A binder for this site on a flavodoxin family protein from Erysipelotrichaceae has to accommodate two kinds of chemistry. Arginines and acidic residues, whose charges need water or polar partners, lie among tyrosines, methionines and other side chains that offer nonpolar surface for burial. All structures and binding outcomes described here were computed, not measured.

Target sequence: MKYAVLFDSRTGNTAQIADEIRGTLTQERCVGFGLQPLTQPADVVFLGSWCDRGGFSEAMKKIIADIHHQKVALFATCGYGMERAYFQRIEAKLREQAGDNEVVACFVCQGKMPITVRRRYEELLKDEKMKDAARSMIANFDHALSHPDETDLKQAEAFALRVAAAVDPI

Starting minibinder: NKLTKEEAREAAIALVKMFISDEKIKEKLIKIVKEPKFDDKSLDEVKELLDKSSDDKDDLNAIHDFILAHLTK

Modelled complex:
């Protein structure tokens, strides 16, 4: 199976998932890796980015815009969200953004957020009406600090194997 | 996520006030968040307004992600 892993990584979270995908699959069959256009035929293209307001980054959208009638597998890392229901809504948006391509599978996990985000949430704690919301956002930030974690990487491995099984004709 | 819908609206408004510097974008975002019915169209309008902002991307994502998590259920 020839494949590419095309991705946009802002702070390293998405690159960790991309590395895991390629590390799971035969590296010699990888025809592209990184933030670049698809330049060689592939049986499946993995497309990934950090979550930019609930969807693919602008750089990744530009890459996807030139890919048509292709088997694709979608992935993203999100700072917000600890629950499957939230990630399923992100998956739905990514599938919409895939255009006329055939989506084989989708994988979303949490990724660590910059410390400046936590400092902003801490300012909300000063407002008594905002305490519960601020604590919820801080709890999300603190949970994200260790992500992508070993469980996420195992799920990325399982995602890559599911895609390979679905696409590999032999 | 134990927030009531009213608590989530107040939090979203506070995030907009804290993070958005452009007063016209701020006012439009608050108006959408206060609407009695918040659906996928409302979220699309929020995203369009955030796309016009020159504020920090992490701050814009914080607004979007909170609204998605707490107001669109």
């Amino acid at each position: 199976m020839k494949y590419a892993v095309l991705f946009d990584s802002r702070t390293g979270n998405t690159a960790q998932i991309a590395d895991e995908i390629r590390g799971t699959l035969t590296q010699e069959r990888c025809v592209g890796f990184g933030l670049q256009p698809l330049t060689q035929p592939a049986d499946v293209v993995f497309l990934g980015s950090w979550c930019d307001r609930g969807g693919f980054s602008e750089a990744m959208k530009k890459i996807i815009a030139d890919i048509h009638h292709q088997k694709v597998a979608l992935f993203a890392t999100c700072g917000y969200g600890m629950e499957r229901a939230y990630f399923q809504r992100i998956e739905a948006k990514l599938r919409e953004q895939a255009g006329d391509n055939e989506v084989v599978a989708c994988f979303v996990c949490q990724g660590k957020m910059p410390i400046t985000v936590r400092r902003r949430y801490e300012e909300l704690l000063k407002d008594e009406k905002m305490k519960d919301a601020a604590r919820s956002m801080i709890a999300n930030f603190d949970h994200a600090l260790s992500h992508p974690d070993e469980t996420d990487l195992k799920q990325a491995e399982a995602f890559a194997l599911r895609v390979a099984a679905a696409v590999d004709p032999i | 996520n134990k927030l009531t819908k009213e608590e989530a609206r107040e939090a979203a408004i506070a995030l907009v006030k804290m993070f958005i510097s452009d007063e016209k974008i701020k006012e439009k975002l608050i108006k959408i968040v206060k609407e009695p019915k918040f659906d996928d169209k409302s979220l699309d309008e929020v995203k369009e307004l955030l796309d016009k902002s020159s504020d920090d991307k992490d701050d814009l994502n914080a607004i979007h992600d909170f609204i998605l998590a707490h107001l669109t259920k």

The 73-residue binder met the target mainly through helices 1 and 4. Each variant was compared with the parent sequence, the best design up to that point. Residues belong to the binder unless identified as the target's.

## Variant 1

Ala11Leu/Asn61Ser/Leu68Ile scored far below the parent sequence. Asn61 had hydrogen-bonded to the backbone of target Arg53, Leu68 had rested against target Tyr86 and Arg89, and Ala11 had made only glancing contact. The variant could not be placed reliably, so no new contacts explained the loss.

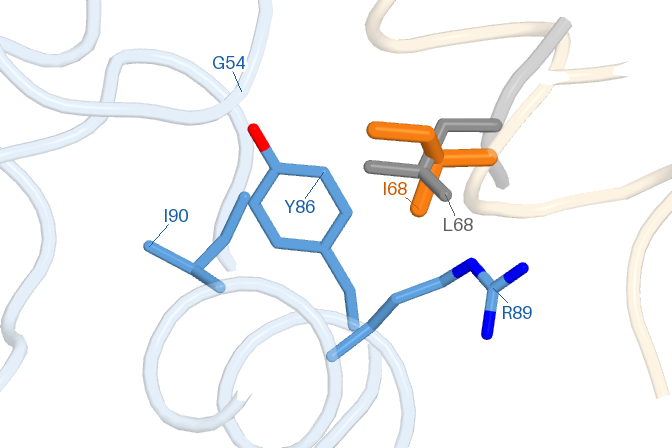
Leu68Ile, with the old side chain in gray, the new in orange, and target residues including Tyr86 and Arg89 in blue. In every panel, a dashed line is a polar contact in that particular model; only those that persist from model to model count as bonds in the text.

## Variant 2

Leu15Tyr/Asp58Tyr/Asn61Ser was strongly disfavored by the calculation. It removed the carboxylate that paired with target Arg10, altered a nonpolar contact with target Leu124 and Met137, and shortened residue 61. Again, no dependable binding geometry emerged.

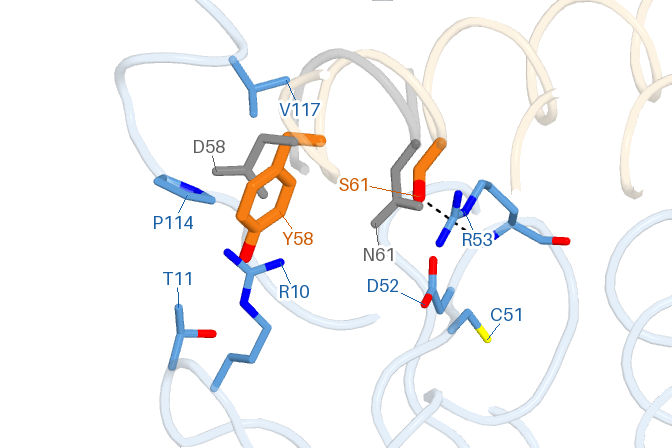
Asp58Tyr/Asn61Ser with target Arg10, Arg53, Pro114 and Val117.

## Variant 3

Leu68Glu/Ala69Leu was expected to be a weaker binder. In helix 4, Glu68 gained a salt bridge to target Arg89, while Leu69 exchanged target Tyr86 for Glu83. Nearby, His70 and Thr72 each lost a hydrogen bond, possibly outweighing the new ion pair.

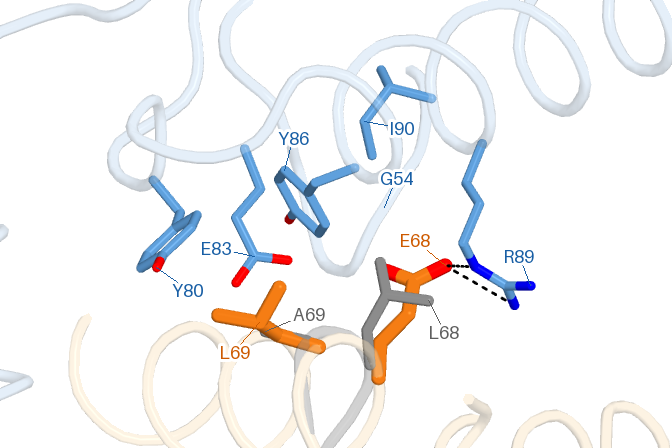
Leu68Glu/Ala69Leu with target Tyr80, Glu83, Tyr86 and Arg89.

## Variant 4

Leu15Phe/Asp58Phe/Ala62Val scored far below the parent sequence. Phe15 traded target Met137 for Tyr121, which residue 62 still touched. Phe58 lay against target Arg10 but could not keep the salt bridge. The individual costs could not be separated.

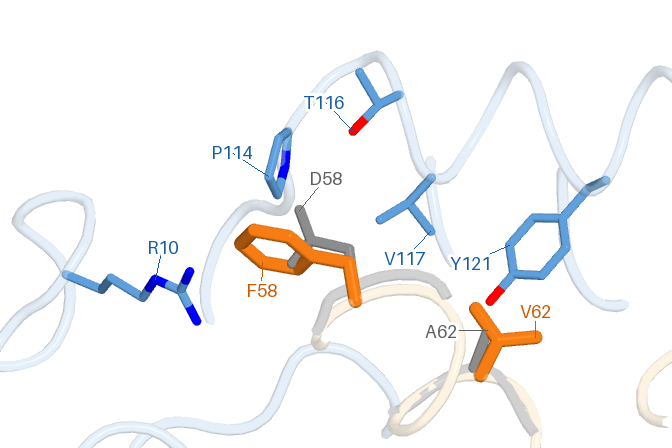
Asp58Phe/Ala62Val with target Arg10, Val117 and Tyr121.

## Variant 5

The calculation strongly disfavored Ala11Val/Leu15Phe/His64Ser. Val11 reached target Ala133, and Phe15 again shifted toward target Tyr121. Ser64, perhaps too short, lost histidine's hydrogen bond to the backbone of target Arg53.

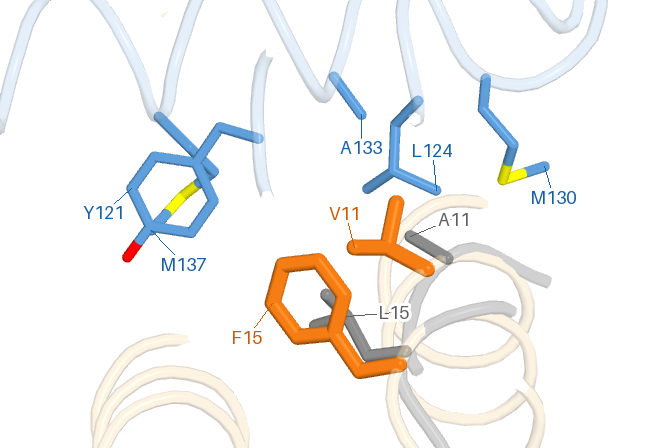
Ala11Val/Leu15Phe with target Tyr121, Leu124 and Ala133.

## Variant 6

Lys47Leu/Asp65Pro/Ala69Ile scored below the parent sequence. Each added contact: Leu47 with target Arg53, Pro65 with target Tyr86, and Ile69 with target Glu83 and Ala85. However, His64 and His70 lost their original hydrogen bonds, and proline, lacking a backbone NH, may have strained helix 4.

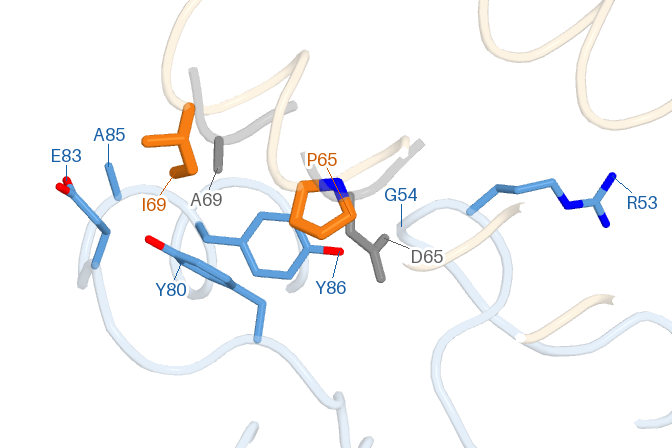
Asp65Pro/Ala69Ile with target Tyr80, Glu83 and Tyr86.

## Variant 7

Lys47Arg/Asp59Arg/Phe66Arg was expected to be a much weaker binder. Arg47 hydrogen-bonded to the backbone of target Arg53 but approached target Lys93. Arg59 replaced a salt bridge to target Arg120 with a like-charge pairing, and Arg66 put charge where phenylalanine had covered target Met137. Repulsion probably contributed.

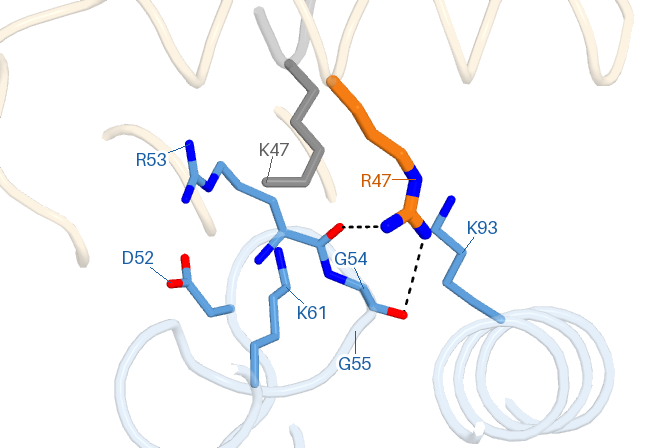
Lys47Arg with target Arg53, Lys61 and Lys93.

## Variant 8

Ala11Tyr/Met18His scored far below the parent sequence. In helix 1, Tyr11 hydrogen-bonded to target Asp132, and His18 kept target Leu124 while losing Glu123. Leu3 lost contact with target Asp132 and Ala133, suggesting that the tyrosine had displaced it.

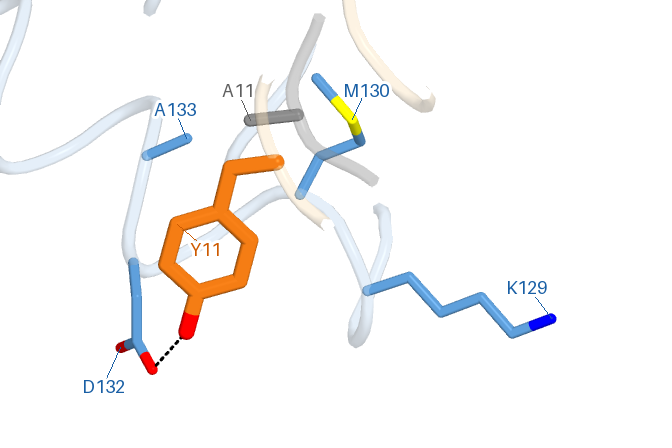
Ala11Tyr with target Met130, Asp132 and Ala133.

## Variant 9

Leu3Gln/Asp59Thr/Phe66Tyr was disfavored by the calculation. Gln3 only grazed the surface that leucine had covered, and Tyr66 kept target Met137 but lost Ala133. Thr59 reduced the salt bridge with target Arg120 to a hydrogen bond, so each substitution gave something up.

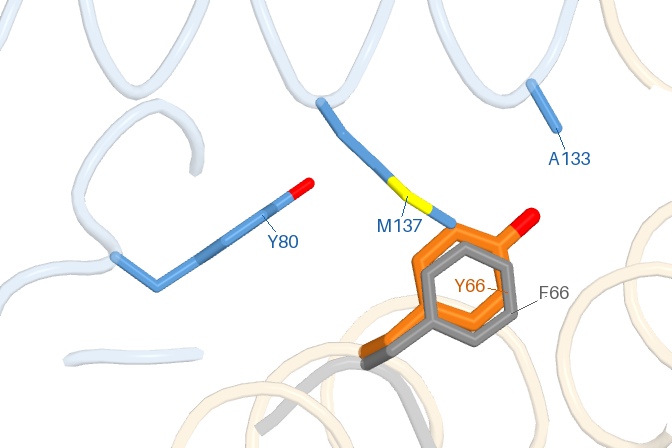
Phe66Tyr with target Tyr80, Ala133 and Met137.

## Variant 10

Asn1Met/Asp44Ser/His64Asn scored below the parent sequence. Met1 settled against target Ser136, Ser44 lost a marginal contact with target Lys93, and Asn64 preserved histidine's hydrogen bond. The cost may have arisen elsewhere, since Leu3, Leu15 and Asp58 all lost contacts.

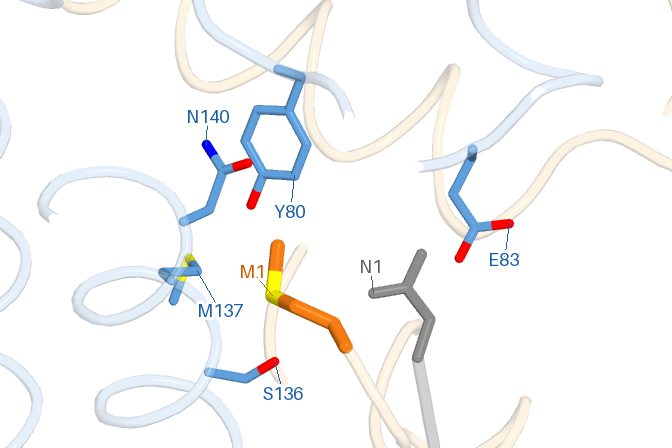
Asn1Met with target Ser136, Met137 and Asn140.

## Variant 11

Ala11Tyr/Asp58Trp was expected to be a far weaker binder. Trp58 spread over target Met113, Pro114 and Val117 but gave up the salt bridge to target Arg10. Tyr11 again took Leu3's place against target Asp132 and Ala133. Either change could have been responsible.

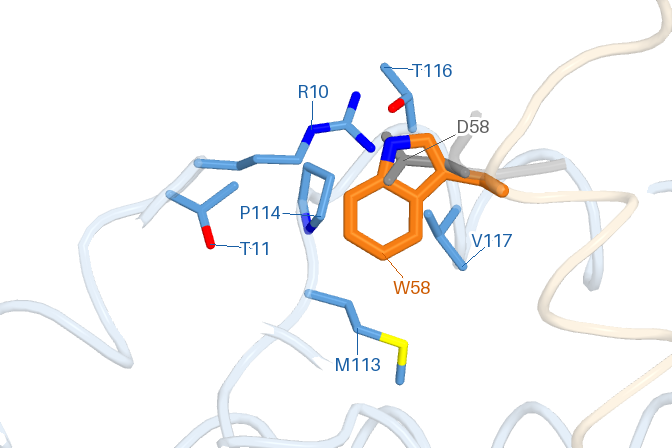
Asp58Trp with target Arg10, Met113, Pro114 and Val117.

## Variant 12

The calculation strongly disfavored Ala11Met/Asn61Gln. Met11 extended into the nonpolar patch around target Leu124 and Met137, and Gln61 added a hydrogen bond to the backbone of target Cys51. Leu3 and Leu15 lost some packing, but the contacts did not readily explain so large a decline.

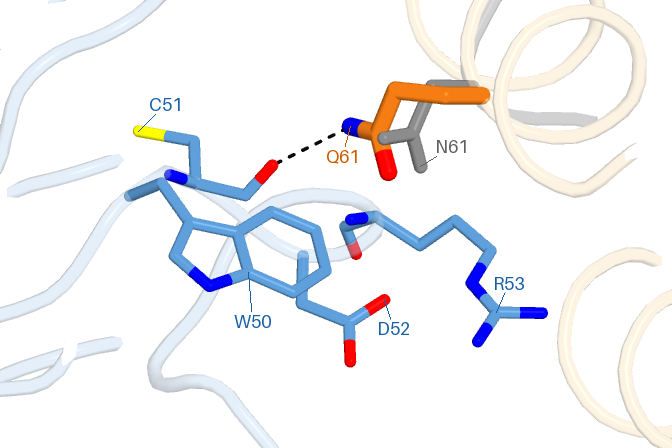
Asn61Gln with target Cys51, Asp52 and Arg53.

## Variant 13

Asp58Pro/Leu68Ile scored far below the parent sequence, still the starting design. Pro58 lost the salt bridge to target Arg10 and most of aspartate's packing. Ile68 kept leucine's partners, but His70 lost its hydrogen bond to target Tyr80. Proline and β-branched isoleucine may both have unsettled helix 4.

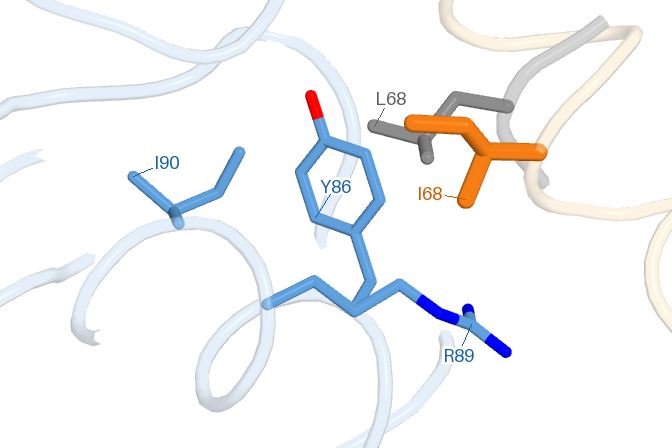
Leu68Ile with target Tyr86, Arg89 and Ile90.

## Variant 14

Phe19Trp/Leu68Asn was favored by the calculation and became the parent sequence. Phe19 had touched only target Arg120, whereas the larger indole also covered target Tyr121 and Leu124. Asn68 stayed against target Tyr86 and hydrogen-bonded to target Arg89 through both side chain and backbone, although Thr72 lost a bond to that arginine. Broader burial and better polar pairing were both plausible causes.

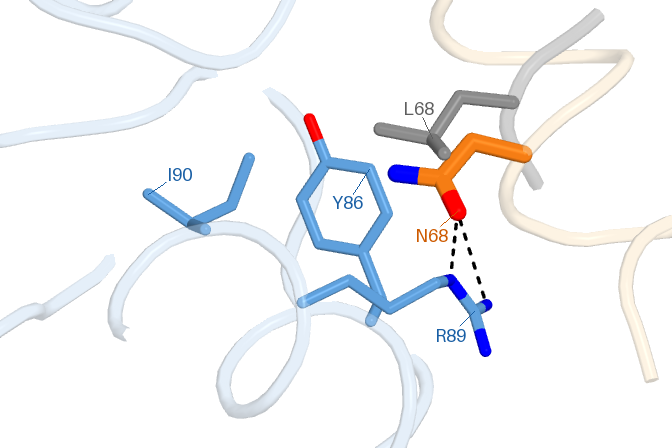
Leu68Asn with target Tyr86, Arg89 and Ile90.

## Variant 15

Met18His/Lys57Asp/Asp58Trp scored above the new parent sequence, and all three substitutions were carried forward. His18 kept target Leu124 and exchanged contact with target Met130 for a hydrogen bond to target Asp127. Where Lys57 had faced a like charge, Asp57 formed salt bridges with target Arg10 and Arg53. Trp58 covered target Arg10, Thr11, Met113, Pro114 and Val117.

Asp57 had apparently taken over the pairing with target Arg10, freeing position 58 for an aromatic ring. His18 and Trp58 had appeared in disfavored variants, but only alongside Tyr11 and on the earlier parent sequence.

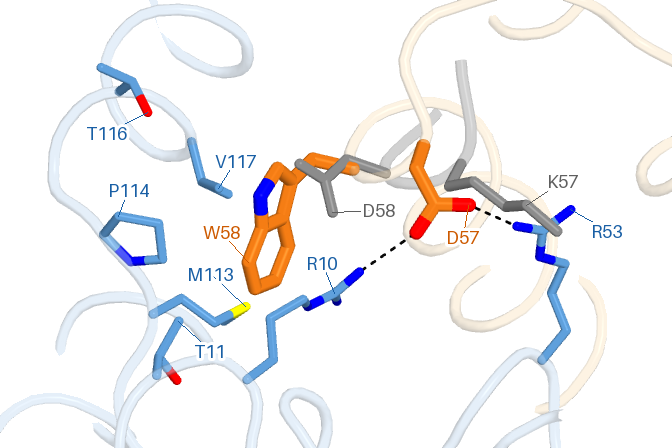
Lys57Asp/Asp58Trp with target Arg10, Arg53, Met113 and Pro114.

## Variant 16

Leu3Phe/Ala11Tyr/His64Phe scored about level with the parent sequence, which was retained. Phe3 held target Asp132 and reached Ser136, while Tyr11 covered target Met130 and Ala133. Phe64 lost the hydrogen bond to the backbone of target Arg53 but touched target Gly54. Gains and losses may have canceled.

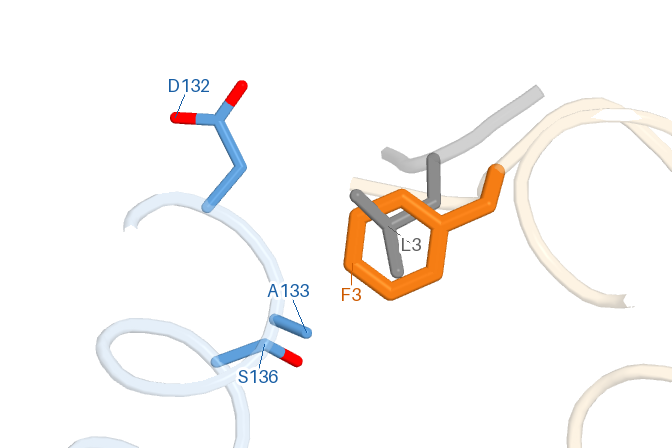
Leu3Phe with target Asp132, Ala133 and Ser136.

## Variant 17

Ala11Tyr/Asn61Gln/His64Phe was expected to be a much weaker binder. Tyr11 hydrogen-bonded to target Asp132, and Leu3 again lost its contacts. Gln61 bonded to the backbone of target Cys51 and Arg53, while Phe64 behaved as before. Comparison with variant 16 implicated Gln61, the pairing of Tyr11 with Leu3, or both.

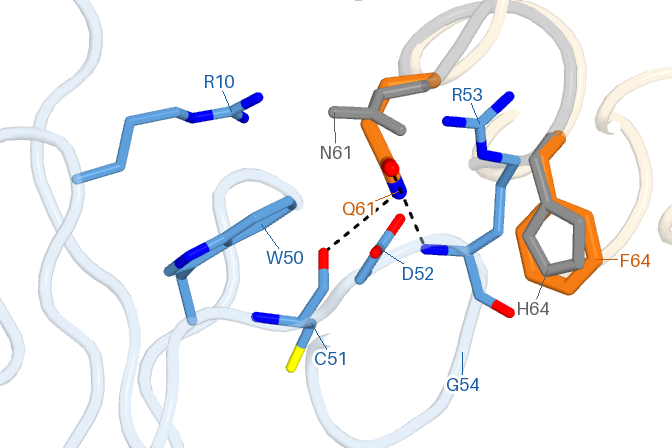
Asn61Gln/His64Phe with target Cys51, Arg53 and Gly54.

## What the predictions favor

The best design was variant 15, which carried Met18His/Phe19Trp/Lys57Asp/Asp58Trp/Leu68Asn. It scored far above the starting design, with a confidently predicted interface.

Final sequence: NKLTKEEAREAAIALVKHWISDEKIKEKLIKIVKEPKFDDKSLDEVKELLDKSSDDDWDLNAIHDFINAHLTK

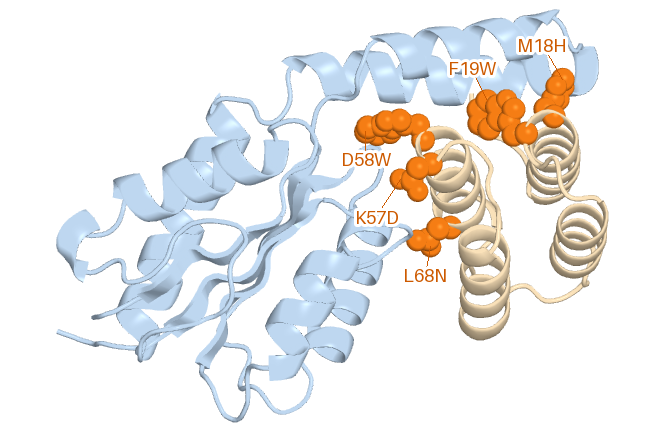
The final complex, with the target pale blue, the binder pale orange and the substituted side chains as orange spheres.

The predictions favored acidic or neutral polar partners for the target's arginines: Asp51 and Asp57 for target Arg53, Asp57 also for target Arg10, Asp59 for target Arg120, and Asn68 for target Arg89. Asn61 and His64 added hydrogen bonds at target Arg53, as His18 did at target Asp127.

They also favored large aromatic rings at positions 19 and 58, over target Tyr121 and Pro114 respectively, with nonpolar Leu3, Leu15 and Phe66 around target Ala133 and Met137. Because substitutions came in groups, the evidence supports combinations rather than single residues.

Features to avoid, by the same predictions, were positive charge beside the target's arginines, proline in helix 4, and removal of Asp58 without another carboxylate for target Arg10. Variants that replaced Leu15, Asn61 or Ala69, or enlarged Ala11 while keeping Leu3, were also consistently disfavored, even when they added contacts.